A binder for this site on Saccharomyces acyl-CoA-binding protein 2 faced a mixed chemical problem. An isoleucine and a phenylalanine sat on a loop, beside helices on which greasy side chains mingled with charged ones. Covering nonpolar surface is generally favorable, but polar groups that lose their water in the process need new partners.

Target sequence: MVSQLFEEKAKAVNELPTKPSTDELLELYGLYKQATVGDNDKEKPGIFNMKDRYKWEAWEDLKGKSQEDAEKEYIAYVDNLIAKYSS

Starting nanobody: QVQLQESGGGLVQAGGSLRLSCAASGSLSSMDAMGWYRQAPGKQRELVAAISSGGDTEYANSVKGRFTISRDNAANTVYLQMNSLKPEDTAVYYCNVRKLLKGLGVASYWGQGTQVTVSS

Backbone model:
């Protein structure tokens, strides 16, 4: 189960004044899924389901990372994005 | 903006072959997915074959072993080699290319279609 801090950071990143890049959005998605679910257990989406396919790969790349470590990394990554986009 | 022009369609007897081409006005090397759909009268448009920027391919079960998708980035063209054609392959064939956009949006570009008619 993820912490209250994790949930607060997930909310904060959605309130950023600048939309993150595609790579940043994919990293956020992958870490979020690894922290909340664990290892990716879904089939790879088809070639024309490109958005889902890229999201699937971002999560798959984290396979083997513990949920606790993914949570810590998510929080740190969001903090970095807040710093990047707040000035 | 990408414009697509299909060619190679026509009338062919069952068991015959056709090669469809889809020429692009923009660079295909920047596209994430390319492929072919078909629509027979009274039916929904269905995926026939797809190729990813990384070269992975995907086929509808009804065409596996008979159709081959390929691309030539230098010629800015996607091909569909159709062998052992059957009357049920009769349809308008559409080229489709897709690109991932900033913010995980998707741009999709369609050709106007080329008719393939397979007579028994």
């Amino acid at each position: 189960m993820v912490s209250q801090l994790f949930e607060e950071k997930a909310k904060a990143v959605n309130e950023l004044p600048t939309k993150p890049s595609t790579d940043e959005l994919l990293e956020l998605y992958g870490l979020y899924k690894q922290a909340t679910v664990g290892d990716n257990d879904k089939e790879k989406p088809g070639i024309f389901n490109m958005k889902d396919r890229y999201k699937w790969e971002a999560w798959e790349d984290l396979k083997g990372k513990s949920q606790e470590d993914a949570e810590k990394e998510y929080i740190a990554y969001v903090d970095n994005l807040i710093a990047k986009y707040s000035s | 903006q990408v414009q697509l022009q299909e060619s190679g369609g026509g009338l062919v007897q069952a068991g015959g072959s056709l090669r469809l081409s889809c020429a692009a006005s923009g660079s295909l090397s920047s596209m994430d997915a390319m492929g072919w759909y078909r629509q027979a009268p009274g039916k929904q448009r269905e995926l026939v074959a797809a190729i990813s920027s990384g070269g992975d391919t995907e086929y509808a079960n009804s065409v596996k072993g008979r159709f081959t998708i390929s691309r030539d980035n230098a010629a800015n063209t996607v091909y569909l080699q159709m062998n052992s054609l059957k009357p049920e392959d009769t349809a308008v064939y559409y080229c489709n290319v897709r690109k991932l956009l900033k913010g995980l949006g998707v741009a999709s570009y369609w050709g106007q279609g080329t008719q393939v008619t397979v007579s028994s």

All structures and binding outcomes here were computed predictions, and none was measured. Residues are numbered sequentially along each chain, without an antibody numbering scheme.

In the starting model, the nanobody's framework and its three binding loops, CDR1 to CDR3, surrounded target I47, F48 and M50, while CDR3 also reached the helix bearing target T22. Each round made changes to the parent sequence, meaning the best nanobody so far.

## Round 1: positions 33, 56 and 106

The changes were A33->Y, D56->Y and V106->A. Binder A33 had rested against target I47, F48 and M50, D56 had formed a salt bridge with target R53, and V106 had touched target M50. With these changes, recognition was predicted to deteriorate sharply, and the parent sequence stayed. No reliable pose emerged, so crowding by tyrosine and loss of the charge pair were only possible explanations.

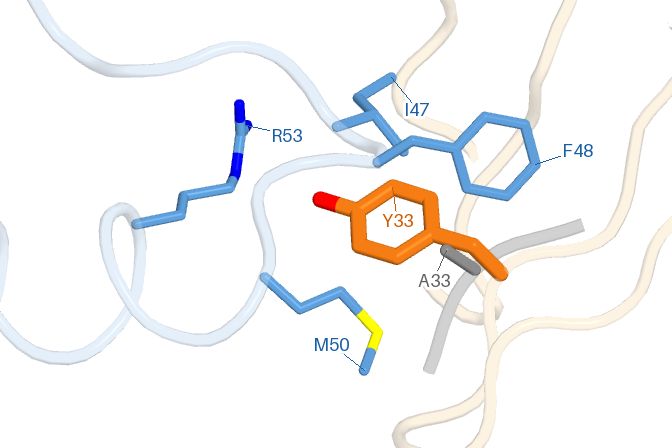
A33->Y is overlaid on the parent's pose near target I47, F48, M50 and R53, with the old side chain gray, the new one orange and target residues blue. Here and below, any dashes link polar atoms that lie close in one sampled model; the description keeps to bonds found in a majority of the models.

## Round 2: positions 35 and 104

G35->S altered a CDR1 glycine that grazed target F48, and L104->I altered a CDR3 leucine lying against target T22, L25, L26 and K51. Predicted affinity was compromised, and the pair was dropped. The variant could not be placed with confidence, leaving the cause open.

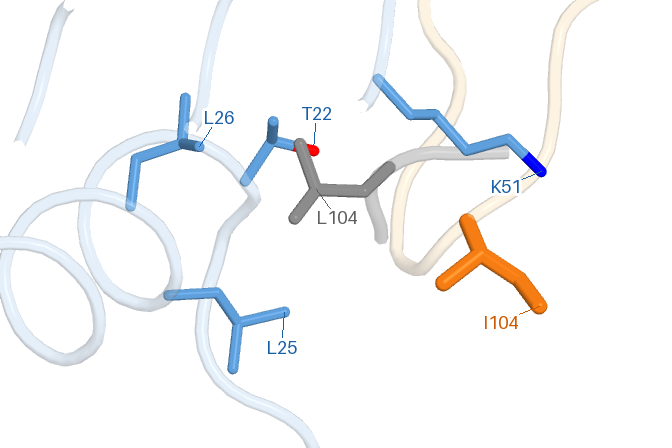
L104->I is shown with target T22, L25, L26 and K51.

## Round 3: positions 96 and 104

N96->V replaced a CDR3 residue at the edge of target F48, while L104->D put a charge where leucine had met the target's helices. The variant was predicted to bind about as well as the parent sequence, which was retained. V96 settled against target F48, and D104 traded the leucine's packing for a backbone hydrogen bond to target K51. Binder D56 gained a salt bridge to target K44, while binder R98 and L101 lost hydrogen bonds. Gains and losses may have cancelled.

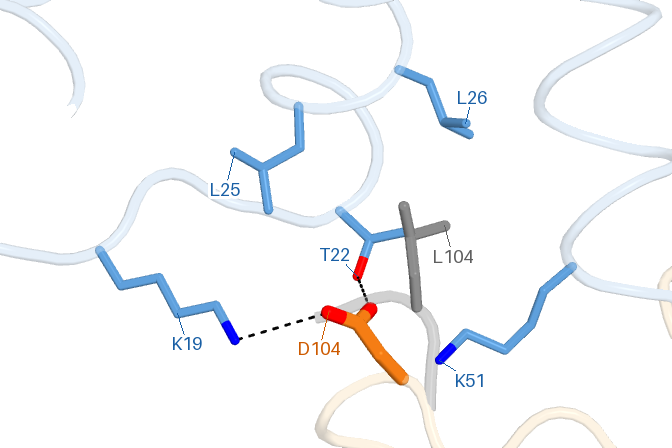
L104->D is shown with target K19, T22, L25, L26 and K51.

## Round 4: positions 35, 58 and 100

G35->F, beside target F48, came with E58->V and L100->T. In CDR2, E58 had touched target G46 and I47 and hydrogen-bonded to the latter's backbone; in CDR3, L100 had covered target M50 and Y54. The computed outcome for engagement was a large loss, and nothing was kept. There was no trustworthy pose, although valine's side chain could not have supplied glutamate's hydrogen bond.

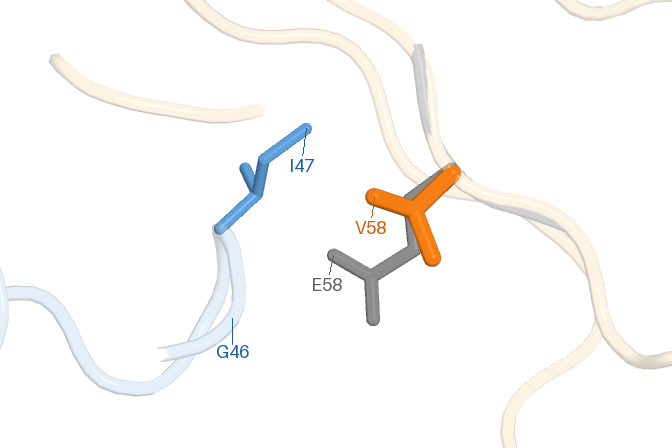
E58->V is overlaid on the parent's pose beside target G46 and I47.

## Round 5: positions 52 and 102

S52->T changed a CDR2 residue touching target I47, and K102->Y changed a CDR3 lysine that only brushed target T22. Recognition was predicted to improve, and both changes entered the parent sequence.

T52 still touched target I47, while Y102 lay against target P20 and S21 and hydrogen-bonded to the backbone of K19 and S21. Binder G103 and L104 added backbone hydrogen bonds to target K19 and T22, respectively, though binder A33 lost touch with target I47. Tyrosine, offering a ring for packing and a hydroxyl for bonding, plausibly suited this loop, but it was not tested alone.

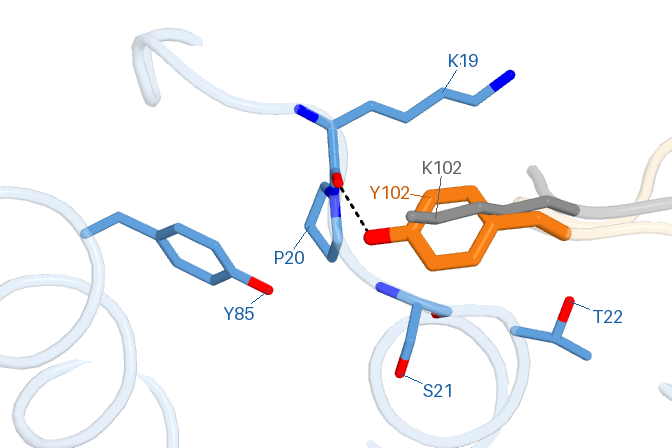
K102->Y is shown with target K19, P20, S21, T22 and Y85.

## Round 6: positions 51 and 101

I51->P replaced a CDR2 residue in marginal contact with target I47, and L101->Q replaced one whose backbone bonded to target T22. Modelled affinity was severely compromised, so both were discarded. No dependable pose was found. Proline, which lacks a backbone NH, may have disturbed the strand leading into CDR2.

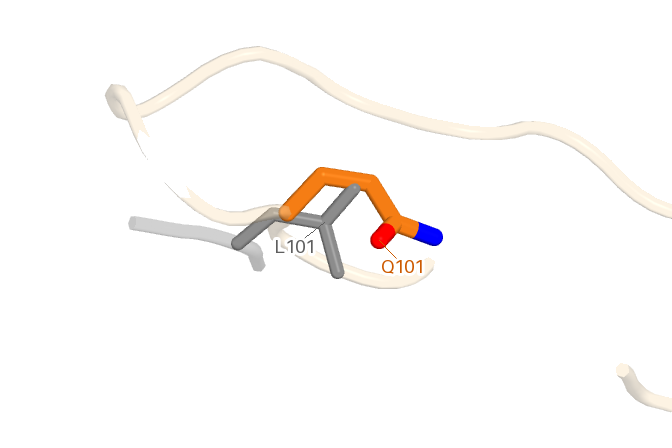
L101->Q is overlaid on the parent's pose, with no target residue near enough to draw.

## Round 7: positions 100 and 103

The changes were L100->I and G103->A. The leucine had touched target T22, M50 and Y54, and the glycine's backbone had bonded to target K19 and T22. The variant was expected to bind about as well as the parent sequence and was not adopted. I100 kept target M50 and Y54 but lost T22, while A103 exchanged its bond to target K19 for packing. These conservative changes apparently preserved most of the fit.

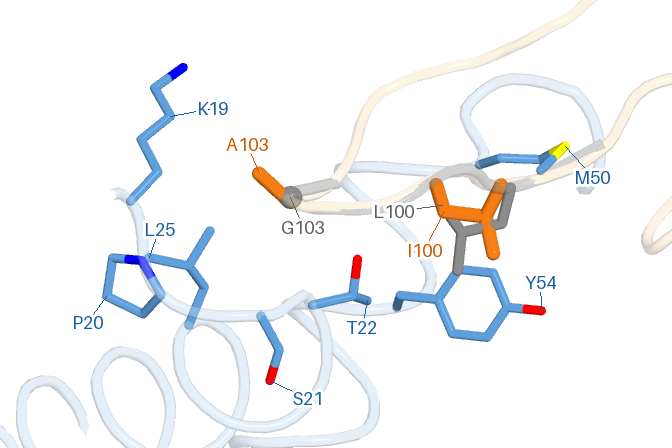
G103->A and L100->I are shown with target residues including K19, T22, M50 and Y54.

## Round 8: positions 32 and 33

In CDR1, D32->S and A33->L replaced residues touching target M50 and F48, respectively. The predicted outcome for engagement was a loss, and the parent sequence stood. S32 made little contact, whereas L33 reached target I47, F48 and M50, and binder M31 gained contacts too. However, binder Y37 left target F48, and binder A50 and E58 lost their packing and hydrogen bond, respectively, with target I47. The larger leucine may have displaced the target loop from its seat.

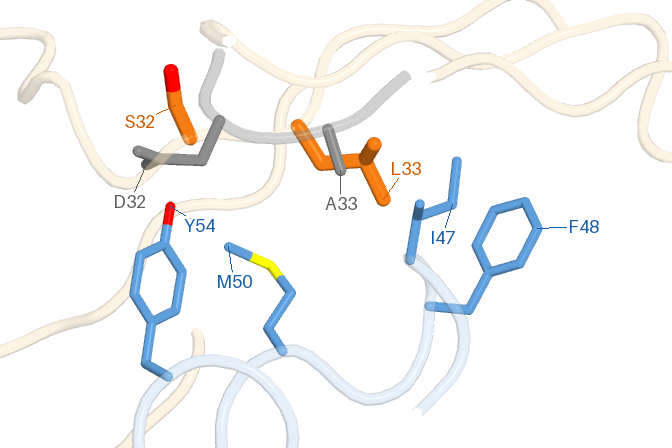
A33->L and D32->S are shown with target I47, F48, M50 and Y54.

## Round 9: positions 56 and 106

D56->N neutralized the partner of target R53, and V106->F enlarged a residue resting on target M50. Recognition was predicted to deteriorate greatly, and neither was kept. The salt bridge vanished, and although F106 touched target M50 and K51, binder L100 lost its hold on that methionine. Lost charge pairing, crowding or both could have been responsible.

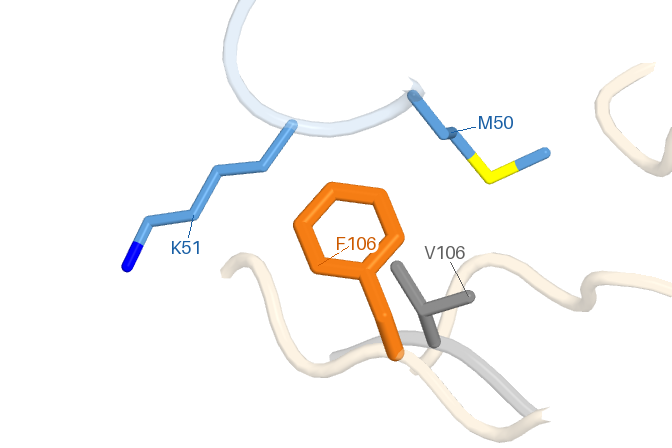
V106->F is shown with target M50 and K51.

## Round 10: positions 58 and 104

E58->R reversed the charge of the residue bonded to target I47's backbone, and L104->F enlarged the leucine among target T22, L25, L26 and K51. Predicted affinity was heavily compromised, and the parent sequence remained. The pose was too uncertain to show why.

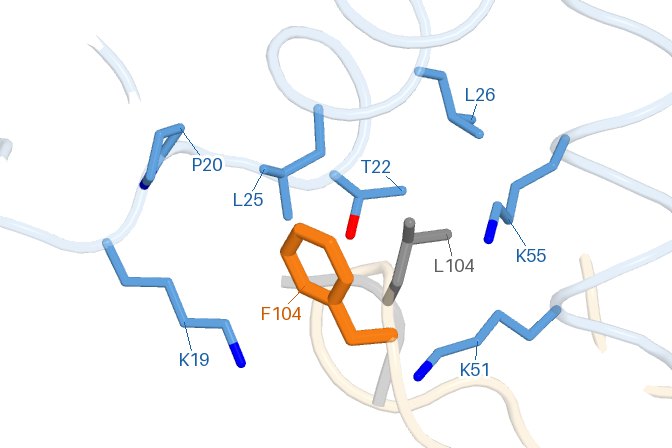
L104->F is overlaid on the parent's pose among target residues including T22, L25, L26 and K51.

## Round 11: positions 32 and 35

D32->T changed a contact with target M50, and G35->D changed the glycine bordering target F48. The variant was predicted to bind far less avidly than the parent sequence and was set aside. Neither new residue made much contact. Despite gains elsewhere, binder A33 and Y37 lost target F48, and binder E58 lost its hydrogen bond. Every variant replacing G35 had fared worse, suggesting little room for a side chain there, although none isolated that change.

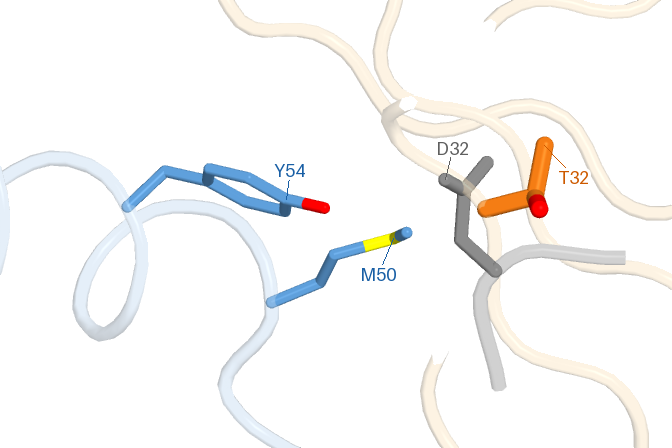
D32->T is shown with target M50 and Y54.

## Round 12: positions 31 and 98

M31->K replaced a CDR1 residue with no steady contact. R98->K replaced a CDR3 arginine that lay against target F48 and M50 and bonded to F48's backbone. The computed outcome for engagement was an improvement, and both joined the parent sequence.

K31 formed a salt bridge with target D23, and met target Y54 through packing and a backbone hydrogen bond. K98 kept the arginine's packing without its hydrogen bond, and binder D32 left target M50. The new charge pair was a plausible source of the gain, though the changes were not separated.

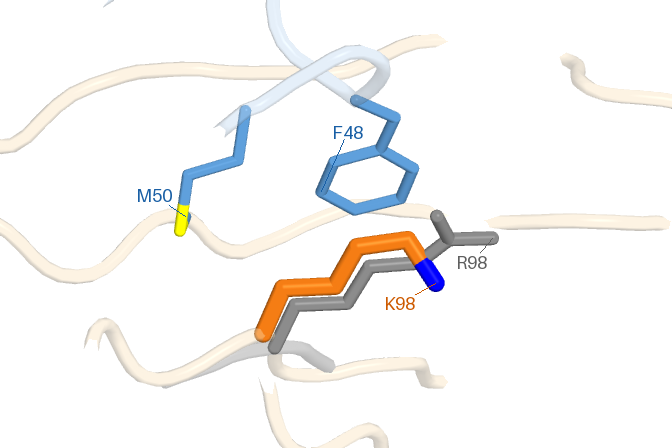
R98->K is shown with target F48 and M50.

## Round 13: positions 96 and 103

N96->Q lengthened a residue now resting on target F48, and G103->D replaced the glycine bonded to target K19 and T22. Recognition was predicted to deteriorate, and both were dropped. Yet Q96 kept its contact, D103 formed a salt bridge with target K19, and binder K98 gained a hydrogen bond. These contacts did not explain the loss.

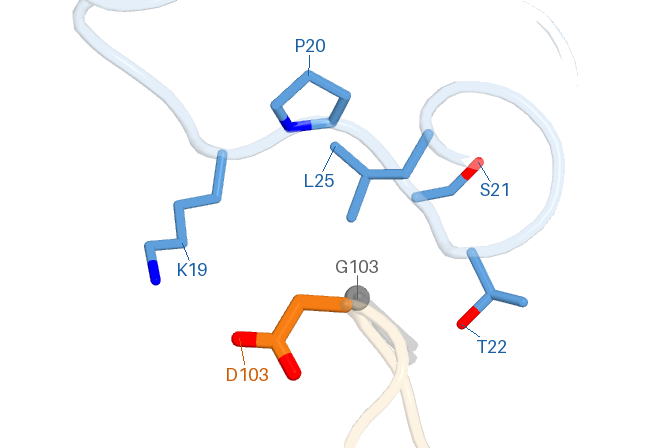
G103->D is shown with target K19, P20, S21, T22 and L25.

## Round 14: positions 56 and 101

D56->N was paired with L101->P. The aspartate had bridged to target K44 and R53, and the leucine's backbone had bonded to target T22. Modelled affinity was badly compromised, leaving the parent sequence in place. N56 lost both salt bridges, P101 made no steady contact, and binder L104 lost its bond to target T22. Removing the charge and constraining the CDR3 backbone may both have contributed.

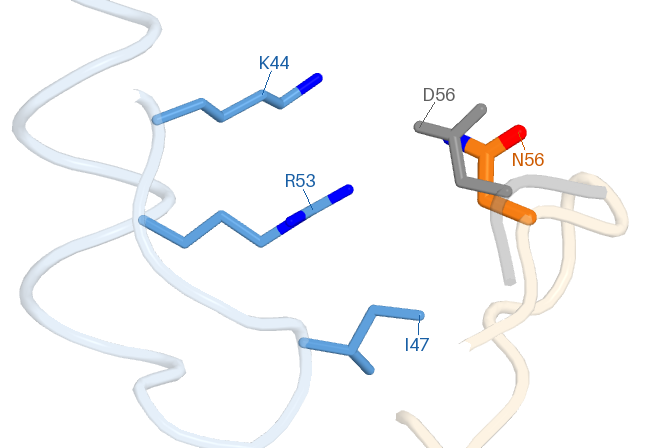
D56->N is shown with target K44, I47 and R53.

## Round 15: positions 31, 103 and 105

The changes were K31->R, G103->A and G105->T. Binder K31 had engaged target D23 and Y54, G103 had bonded to target K19 and T22, and G105 had lacked a steady partner. The variant was predicted to bind more avidly than the parent sequence and replaced it.

R31 kept the lysine's contacts, A103 leaned on target K19 while still bonding to T22, and T105 remained unengaged. Binder V106 also reached target K51. Replacing flexible glycines may have steadied CDR3, but G103->A had brought no gain alongside L100->I, so the credit remained uncertain.

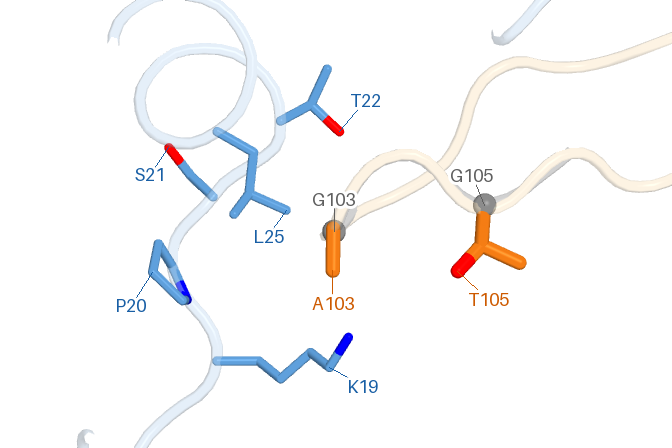
G103->A and G105->T are shown with target K19, P20, S21, T22 and L25.

## Round 16: positions 96 and 100

N96->F enlarged a neighbor of target F48, and L100->S shrank the leucine covering target T22, M50 and Y54. The predicted outcome for engagement was a large loss, and neither was adopted. No credible pose resulted. As with threonine earlier, a small polar residue at position 100 may have covered the nonpolar patch poorly.

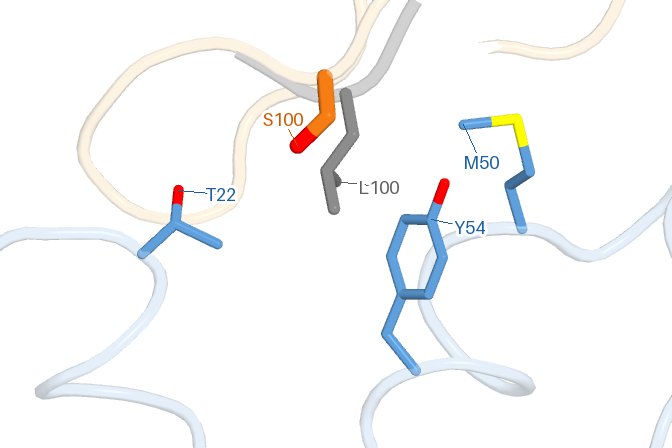
L100->S is shown with target T22, M50 and Y54.

## Round 17: positions 52 and 100

T52->L enlarged a contact with target I47, and L100->W enlarged the contact with target T22, M50 and Y54. Recognition was predicted to deteriorate markedly, and the parent sequence held. Both residues kept their partners, and W100 added target K51. However, binder L101 lost its bond to target T22, and binder Y102 lost its bond to target K19 and its packing against P20. Tryptophan's bulk may have pushed CDR3 out of position.

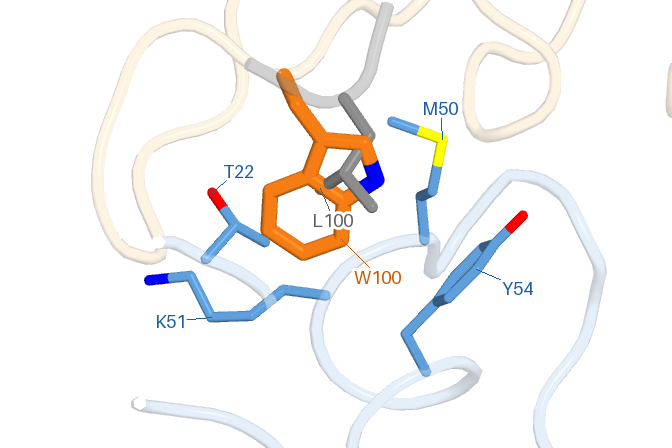
L100->W is shown with target T22, M50, K51 and Y54.

## Round 18: positions 33, 34 and 101

A33->I and M34->I replaced residues that respectively touched and skimmed target F48, while L101->Y replaced the leucine backbone-bonded to target T22. Predicted affinity was strongly compromised, and all were discarded. Y101 kept the bond and I34 made no steady contact. I33 met target I47 and M50 instead of F48, which also parted from binder Y37 and N96. Bulk at position 33 may again have unseated the target loop.

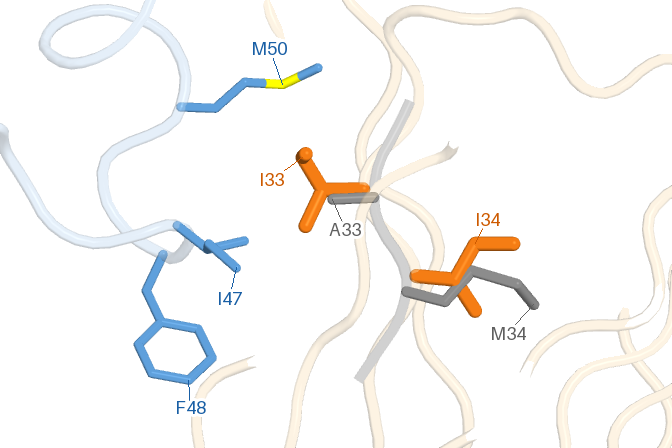
A33->I and M34->I are shown with target I47, F48 and M50.

## What the predictions favored

The best design came from round 15 and was predicted to bind far better than the start. It carried M31->R, S52->T, R98->K, K102->Y, G103->A and G105->T.

Final nanobody: QVQLQESGGGLVQAGGSLRLSCAASGSLSSRDAMGWYRQAPGKQRELVAAITSGGDTEYANSVKGRFTISRDNAANTVYLQMNSLKPEDTAVYYCNVKKLLYALTVASYWGQGTQVTVSS

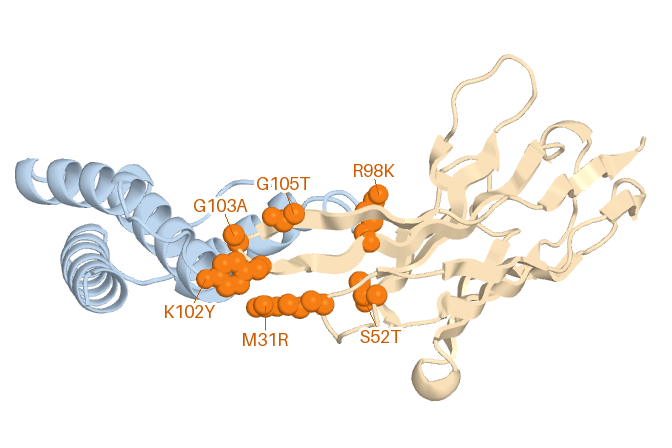
The final complex is shown with the target pale blue, the binder pale orange and side chains that differ from the start as orange spheres.

Because changes always came in groups, each positional preference remained an inference. The predictions favored a snug seat for target I47 and F48, lined by binder Y37, L47, A50, T52, N96 and K98, with small A33 and G35 leaving room. Around it, they favored complementary polar groups: a positive residue at binder position 31 for target D23, aspartate at 56 for target R53, and glutamate at 58 for the backbone of target I47.

In CDR3, they favored medium-sized aliphatic side chains at 100 and 106 over target M50, tyrosine at 102 against target K19 to S21, and backbone hydrogen bonds from 101, 103 and 104 to target T22. They disfavored variants with added bulk at 33 or 35, proline at 51 or 101, loss of the acid at 56 or 58, or a small polar or very large residue at 100. Extra contacts were generally not favored when they cost the seat around target F48 or the backbone bonds to target T22.